Target, the Hth domain-containing protein from Haloferax sulfurifontis (possibly a single domain of it): MSDGQGHNDYSNTTSTTRSNRSYEDDEFLTAVEMYAPASTREVADEVGCTFRTARTRLERLEAAERIRRKDFDQLTVWLATE

Starting nanobody (VHH), numbered sequentially along the chain: QVQLQESGGGLVQAGGSLRLSCAASGSTFSILVMGWYRQAPGKEREFVAGITPRGNAIYADSVKGRFTISRDNDTVYLQMNSLKPEDTAVYYCAAYARIGGSSDNVGTYWGQGTQVTVSS

Structure prediction before any mutation:
Amino acid sequence: MSDGQGHNDYSNTTSTTRSNRSYEDDEFLTAVEMYAPASTREVADEVGCTFRTARTRLERLEAAERIRRKDFDQLTVWLATE
Amino acid sequence: QVQLQESGGGLVQAGGSLRLSCAASGSTFSILVMGWYRQAPGKEREFVAGITPRGNAIYADSVKGRFTISRDNDTVYLQMNSLKPEDTAVYYCAAYARIGGSSDNVGTYWGQGTQVTVSS
Repeated sequence: MSDGQGHNDYSNTTSTTRSNRSYEDDEFLTAVEMYAPASTREVADEVGCTFRTARTRLERLEAAERIRRKDFDQLTVWLATE
Repeated sequence: QVQLQESGGGLVQAGGSLRLSCAASGSTFSILVMGWYRQAPGKEREFVAGITPRGNAIYADSVKGRFTISRDNDTVYLQMNSLKPEDTAVYYCAAYARIGGSSDNVGTYWGQGTQVTVSS
């Protein structure tokens, strides 16, 4: 098992790392707050997920009014709301 | 508030290079995003490149591979290589900035523009 195997000794076999695709909202919120403003790529890199995953989760958080976006045509950055 | 000062524009032959600079100054601000836009006669202003505080850069397709944006604190640069006549335009520096310490006071600020003319 190259890198996906982690036992706890044994957890390596059955679970993937954080890339089990089960990300918490707080991971995205923390990335946005830490780098304010953060681009979608910067959030993806910080959380360790794909761009598309970051985009989807950030859009959900925006819809829930937890963050807001600013678009510069082809560059989107995200800011925490207060 | 925030004042943006561009420099480095001018006349250059096709295939040549120019380096634009833009320095931000003013009282009590922090620069969040910096970038470059351009506007040719009779056309709408278009995005050229933008850069985040961590140095993540995005480019318009028309300039990828020829232009490089970089940033040093509150100064942004645009290195323009392999210039073409269609790059002729007024180039504007833009900054997305927070004024004071509150996230409430964010806005977009623009420079006066610098002319770039590429002759064949």

All structures and binding outcomes here are predictions from computed models, not measurements.

## Variant 1: T52->S/I58->L

Two substitutions are made in the binder's CDR2, T52->S/I58->L. The starting design has no reliable placement on the target, so what T52 and I58 touch is unknown. The predicted outcome for binding is a decline. The variant cannot be placed reliably either, leaving no contacts to explain the loss. The starting design remains the current lead.

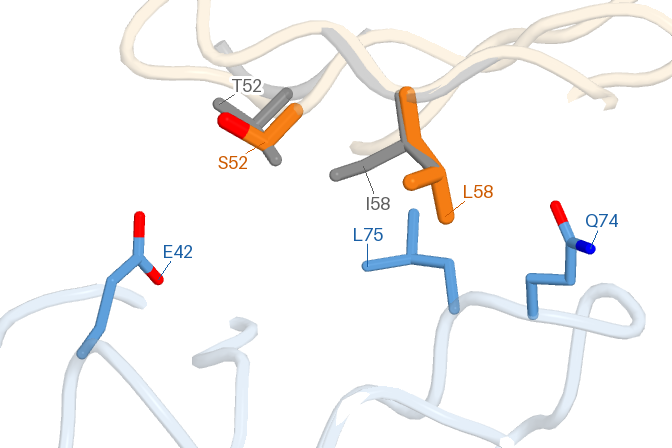
T52->S/I58->L near target E42, Q74 and L75, with the earlier binder laid onto the new pose, old side chains in gray, new ones in orange and target residues in blue. In every panel, a dashed line is a polar contact in that particular model; some don't hold up in repeat predictions, and the text doesn't count them.

## Variant 2: N56->S

N56->S shortens a polar CDR2 side chain whose partners are undefined. Binding to the target holds about steady, per the model. How the binder sits is still uncertain, and the substitution is not kept.

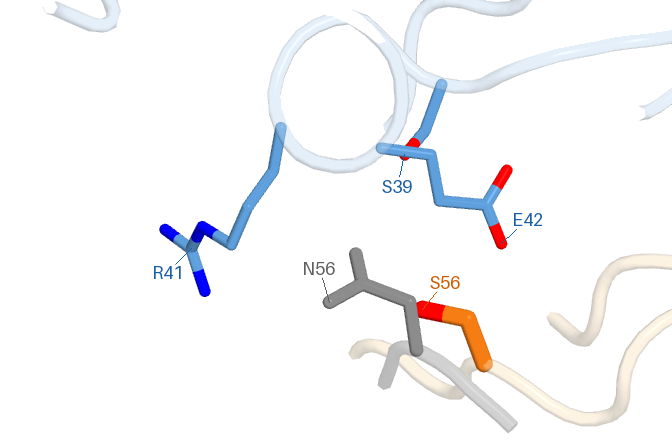
N56->S with target S39, R41 and E42.

## Variant 3: S103->L

S103->L replaces a small polar CDR3 residue, with no established contacts, by a larger hydrophobic one. Adding it should make binding little different. No dependable pose emerges to show whether the leucine reaches the target, and S103 stays.

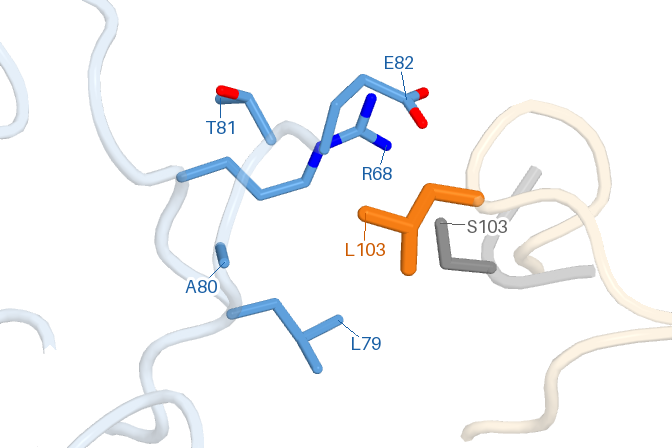
S103->L alongside target R68 and L79 through E82.

## Variant 4: R54->T

R54->T removes a long, positively charged side chain from CDR2, again with no known partner. The computed binding verdict is neutral. The binding mode remains unresolved, so this suggests only that the starting design gains little from that charge. The arginine is retained.

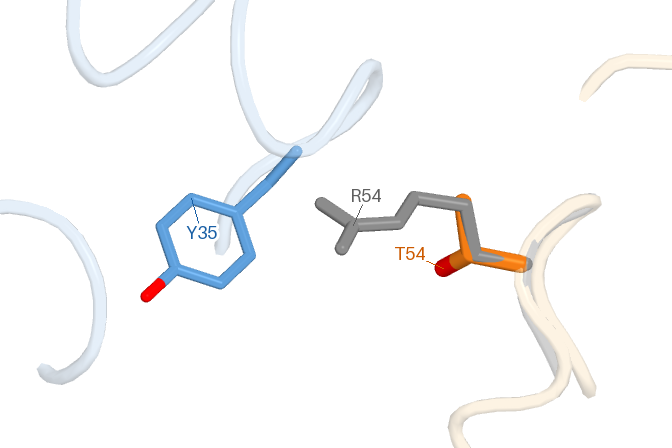
R54->T near target Y35, with the earlier binder superimposed on the new pose.

## Variant 5: S103->A

S103->A strips the hydroxyl from the CDR3 serine, whose contacts are still unknown. The modelled complex stays about as strong as before, and its geometry is still uncertain. Since neither alanine nor leucine matters much, this side chain probably contributes little in the starting design, which remains the current lead.

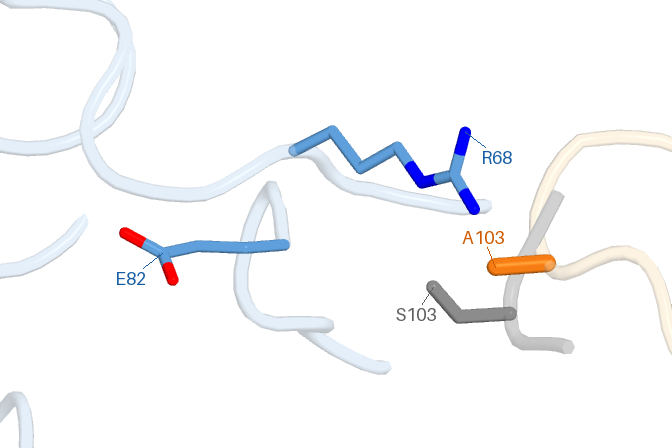
S103->A with target R68 and E82.

## Variant 6: V106->T

V106->T exchanges a methyl for a hydroxyl in CDR3, where no contacts can be assigned to the valine. According to the prediction, the variant binds the target better than the current lead.

The binder now adopts a credible pose, with its T106 just grazing target R68. Threonine keeps valine's branched shape while adding polarity, which may suit a position near a charged side chain, although so faint a contact does not fully explain the gain. V106->T is carried forward.

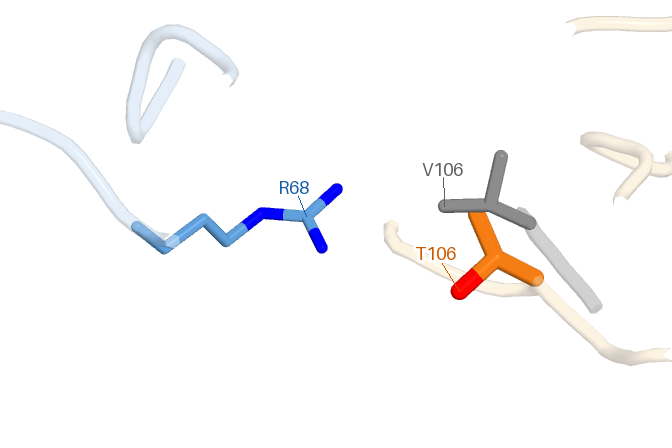
V106->T beside target R68.

## Variant 7: G55->W

The binder receives G55->W, at a CDR2 glycine that only brushes target E42. The expected outcome is a decline in binding. The variant no longer has a well-defined pose. The loop may need glycine's backbone freedom or lack room for an indole ring, but there are no contacts to settle the question. G55 stays.

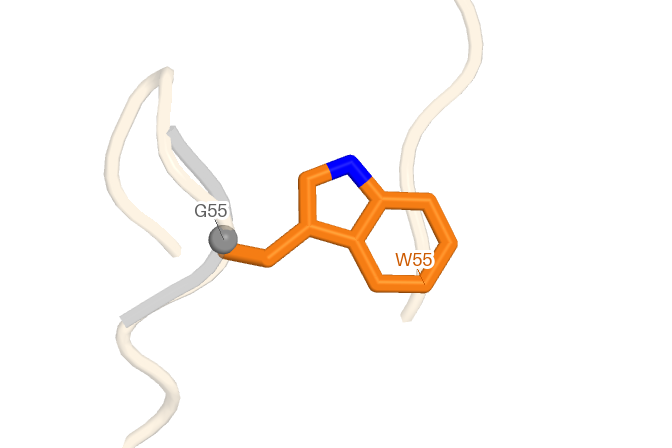
G55->W, with no target residue near enough to be drawn.

## Variant 8: Y96->L

Y96->L replaces a CDR3 tyrosine that hydrogen-bonds to target R68 and lies against target K70, F72 and L79. Binding rises sharply, per the model.

L96 itself rests only against target K70, but contacts appear elsewhere. Binder Y37 and A94 now meet target F72, and binder D104 forms a salt bridge with target R68. The bulky tyrosine plausibly keeps those two target residues from better partners, so a side chain with many contacts can still hold back the interface as a whole. The current lead now carries Y96->L/V106->T.

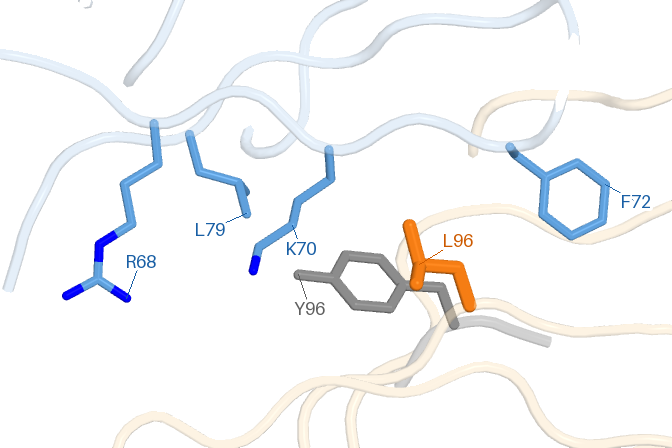
Y96->L among target R68, K70, F72 and L79.

## Variant 9: N56->K

N56->K alters a CDR2 asparagine that, in the current lead, hydrogen-bonds to target S39 and sits against target R41 and E42. Adding it should make binding much weaker.

K56 keeps only the contact with target E42. Binder R54 gains a hydrogen bond to the backbone of target Y35, and binder S103 reaches target L79, apparently without compensating. Lysine is probably too long to preserve the bond to target S39, and its charge may be unwelcome near target R41. The substitution is dropped.

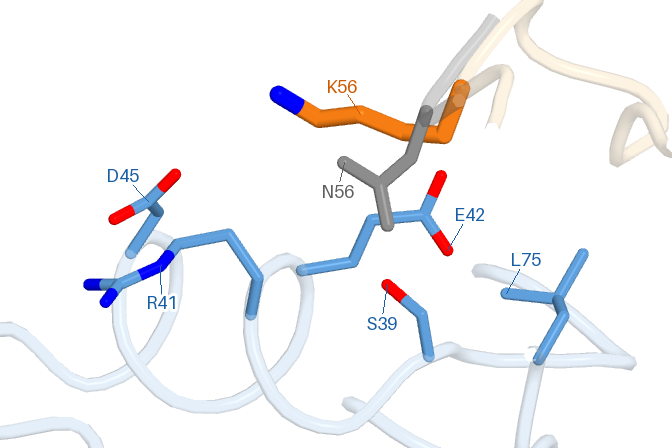
N56->K with target S39, R41, E42, D45 and L75.

## Variant 10: T52->I

T52->I replaces a CDR2 threonine that hydrogen-bonds to target E42 and nestles against both it and target L75. The predicted binding verdict is strongly unfavorable.

I52 still touches target E42 but has no hydroxyl to offer it, and binder N56 loses its hold on target S39 and R41. Binder R54 trades a hydrogen bond to the backbone of target M34 for bonds to the backbone of target Y35 and P37, plus a salt bridge with target E42. The small polar threonine likely anchors this loop in a way the rearranged arginine cannot replace. T52 stays.

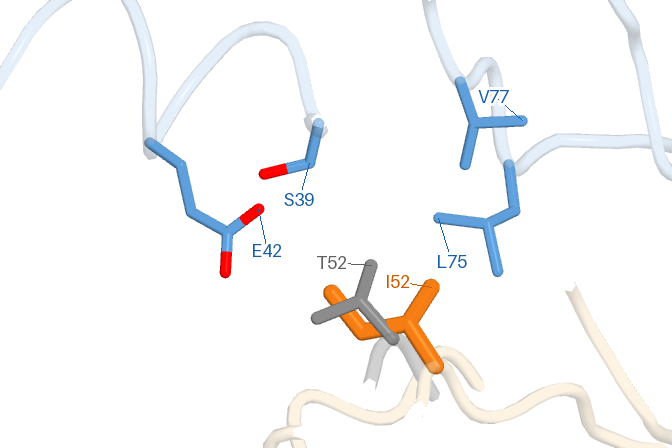
T52->I among target S39, E42, L75 and V77.

## Variant 11: I51->M/A95->L

I51->M/A95->L changes two marginal contacts: I51 in CDR2 skims target L75, and A95 in CDR3 skims target F72. Owing to the pair, the modelled complex weakens greatly.

The new side chains touch the same partners just as lightly. Binder T52, however, loses its packing with target L75, and binder R54 moves from target M34 to Y35, P37 and E42. The substitutions may disturb how the binder supports its loops, though neither can be blamed alone. Both are discarded.

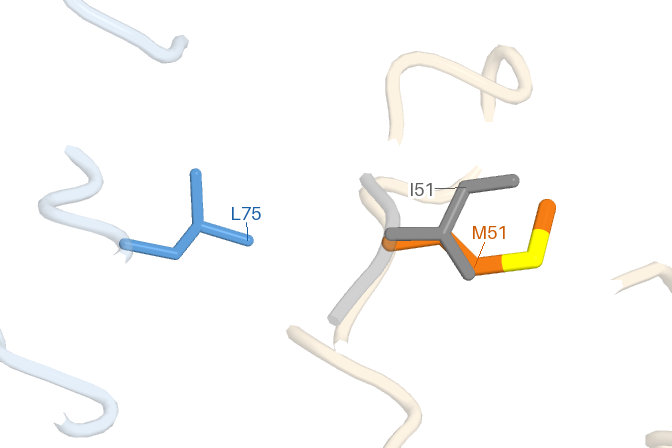
I51->M beside target L75.

## Variant 12: L96->Y/T106->I

L96->Y/T106->I replaces two CDR3 residues that lean on target K70, with T106 also hydrogen-bonding to it. According to the prediction, this variant binds far worse than the current lead.

Y96 contacts target K70, F72 and L79, while I106 only grazes target R68 and L79. Along with the hydrogen bond to target K70, the binder loses the salt bridge from its D104 to target R68 and the bond from its R54 to the backbone of target M34. Added bulk at 96 and lost polarity at 106 could both contribute. The current lead is unchanged.

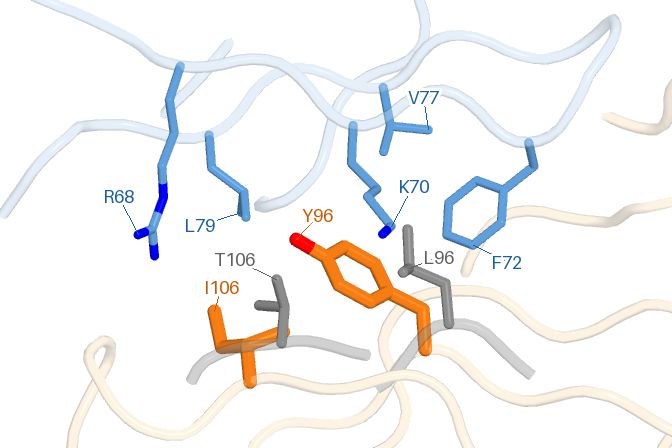
L96->Y/T106->I with target R68, K70, F72, V77 and L79.

## Variant 13: N56->S/I58->V

Two CDR2 side chains are shortened by N56->S/I58->V. N56 hydrogen-bonds to target S39 and contacts target R41 and E42, while I58 lies on target Q74 and L75. The predicted outcome for binding is an improvement.

S56 keeps the bond to target S39 and the contact with E42 but no longer presses on R41, and V58 retains both partners. Smaller residues may make the useful contacts with less crowding. N56->S alone is about neutral in the starting design, but that different background cannot apportion the credit here. Both substitutions join the current lead.

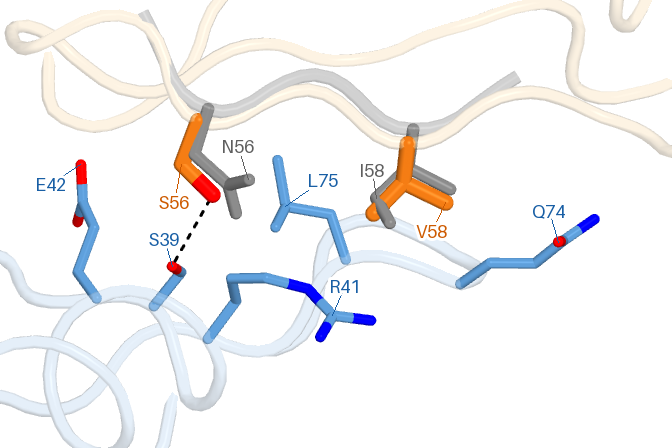
N56->S/I58->V with target S39, R41, E42, Q74 and L75.

## Variant 14: G50->W/R54->M

G50->W/R54->M is tried in CDR2, where G50 lightly touches target F72 and L75 and R54 rests on target Y35. Binding drops steeply, per the model.

W50 packs against target F72 and L75, M54 stays on target Y35, and binder L96 reaches target F72. However, binder framework residues Y37 and F47 both lose target F72, and binder L32 loses target L79. The tryptophan may displace existing aromatic packing, although the loss of arginine could also matter. Neither substitution is kept.

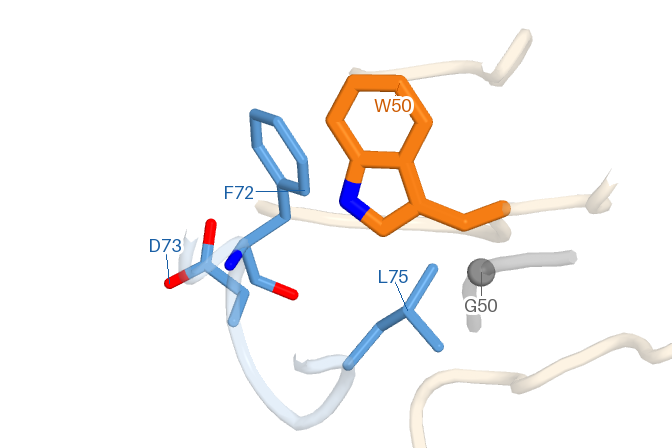
G50->W near target F72, D73 and L75.

## Variant 15: S56->Q/T106->Q

S56->Q/T106->Q lengthens two polar binder residues. S56 hydrogen-bonds to target S39 and touches target E42, and T106 sits against target K70. Adding the pair should make binding weaker.

Q56 preserves the serine's contacts and adds target R41, whereas Q106 makes only glancing contact with target K70 and L79. Crowding in CDR2, looser packing in CDR3 or both could be responsible. The shorter residues stay.

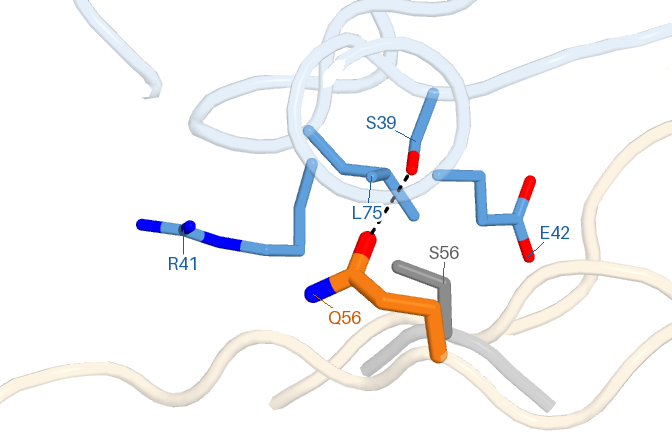
S56->Q with target S39, R41, E42 and L75.

## Variant 16: L96->Y

L96->Y, on its own, restores the original tyrosine in place of the CDR3 leucine resting on target K70. The computed binding verdict is heavily unfavorable.

Y96 again hydrogen-bonds to target R68 and contacts target K70, F72 and L79, and binder T108 gains a hydrogen bond to target K70. Yet binder Y37 and A94 come off target F72, and binder L32 comes off target L79. This supports the inference that tyrosine makes its contacts at the expense of other binder residues. L96 is retained.

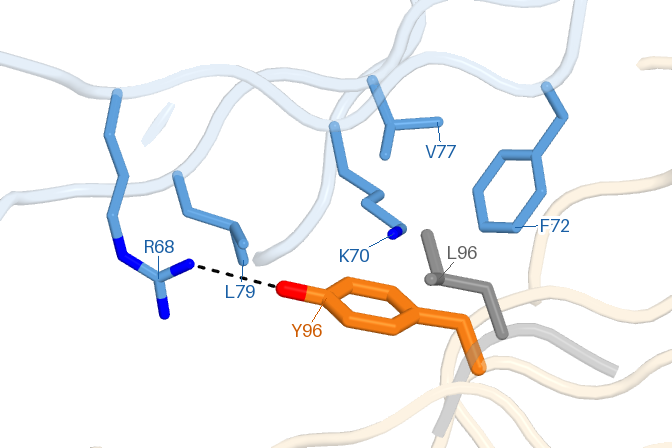
L96->Y among target R68, K70, F72, V77 and L79.

## Variant 17: V33->I/G55->L

V33->I/G55->L enlarges a CDR1 valine that lies against target F72 and V77, and the CDR2 glycine at the edge of target E42. With these substitutions, the complex is predicted to weaken substantially.

I33 adds target L75 to the valine's partners, L55 finds no stable contact, and binder D104 loses its salt bridge with target R68. Both variants that replace G55 fare worse, suggesting that the loop prefers glycine, but extra bulk at 33 may share the blame. The pair is set aside.

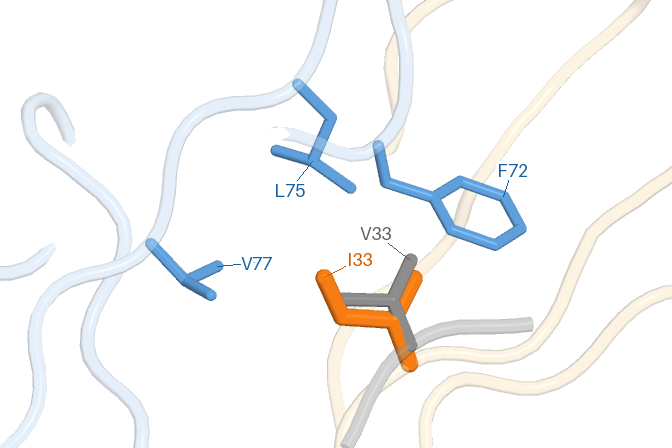
V33->I with target F72, L75 and V77.

## Variant 18: A95->P/R98->F

A95->P/R98->F changes two CDR3 residues that brush target F72 and L79, respectively. According to the prediction, the variant binds much worse than the current lead.

The binder shifts on the target, leaving P95 without a steady partner and F98 just reaching target K70. Binder V33 picks up target P37, and binder L96 and A97 meet target F72, but binder L32 loses target P37 and L79 and binder Y37 loses target F72. Proline's rigid backbone may redirect CDR3, though its effect cannot be separated from that of the phenylalanine. Neither is adopted.

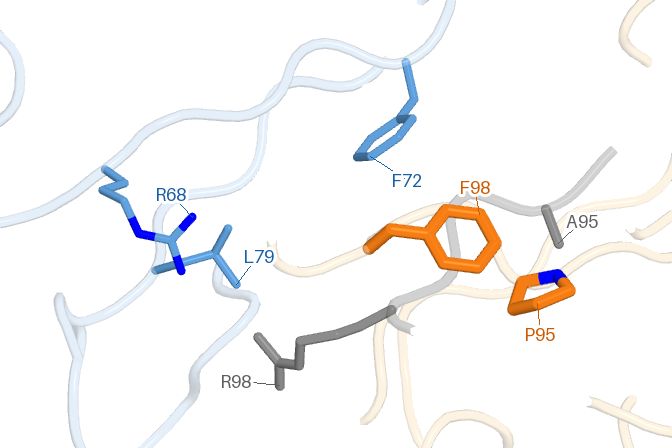
A95->P/R98->F near target R68, F72 and L79.

## The resulting design

The best design overall is variant 13, which carries N56->S/I58->V/Y96->L/V106->T. It has a confidently modelled interface and is predicted to bind far better than the starting nanobody.

Final sequence: QVQLQESGGGLVQAGGSLRLSCAASGSTFSILVMGWYRQAPGKEREFVAGITPRGSAVYADSVKGRFTISRDNDTVYLQMNSLKPEDTAVYYCAALARIGGSSDNTGTYWGQGTQVTVSS

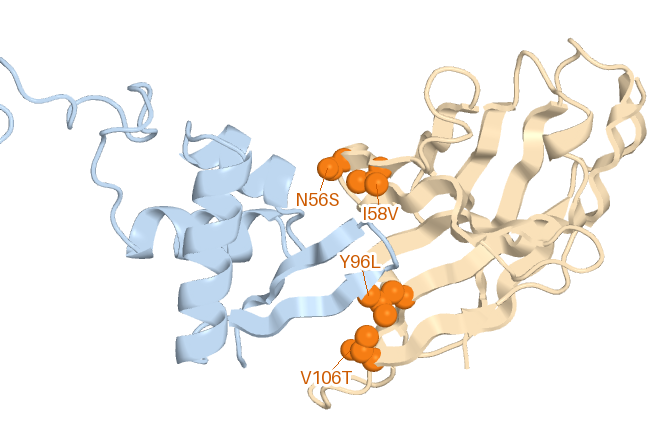
The whole final complex, with the target in pale blue, the binder in pale orange and the side chains that differ from the start as orange spheres.

## What the target wants from a binder

The predictions favor a binder that covers the hydrophobic face of the target's strands with several cooperating side chains. Target F72 is central, met by the binder's framework aromatics Y37 and F47 and its smaller V33 and A94. Around it, modest aliphatic residues fit well: binder V33 also covers target V77, binder L32 spans target P37 and L79, and binder V58 lies on target Q74 and L75.

In CDR3, the clearest preference is for leucine over tyrosine at 96, which appears to leave room for that packing and for the salt bridge between binder D104 and target R68. Threonine is favored at binder position 106, next to target K70.

In CDR2, the models favor short hydroxyl-bearing residues, with T52 hydrogen-bonding to target E42 and S56 to target S39. Between them, binder P53 and R54 rest on target P37 and Y35, respectively, and position 55 is best left as glycine.

The predictions argue against isoleucine at binder position 52, lysine at 56 and tryptophan at 55. Larger residues at 33, 50, 95 and 106 also look risky, though that evidence comes only from paired substitutions. On this surface, a bigger side chain often gains contacts of its own while costing the binder others, and predicted binding suffers.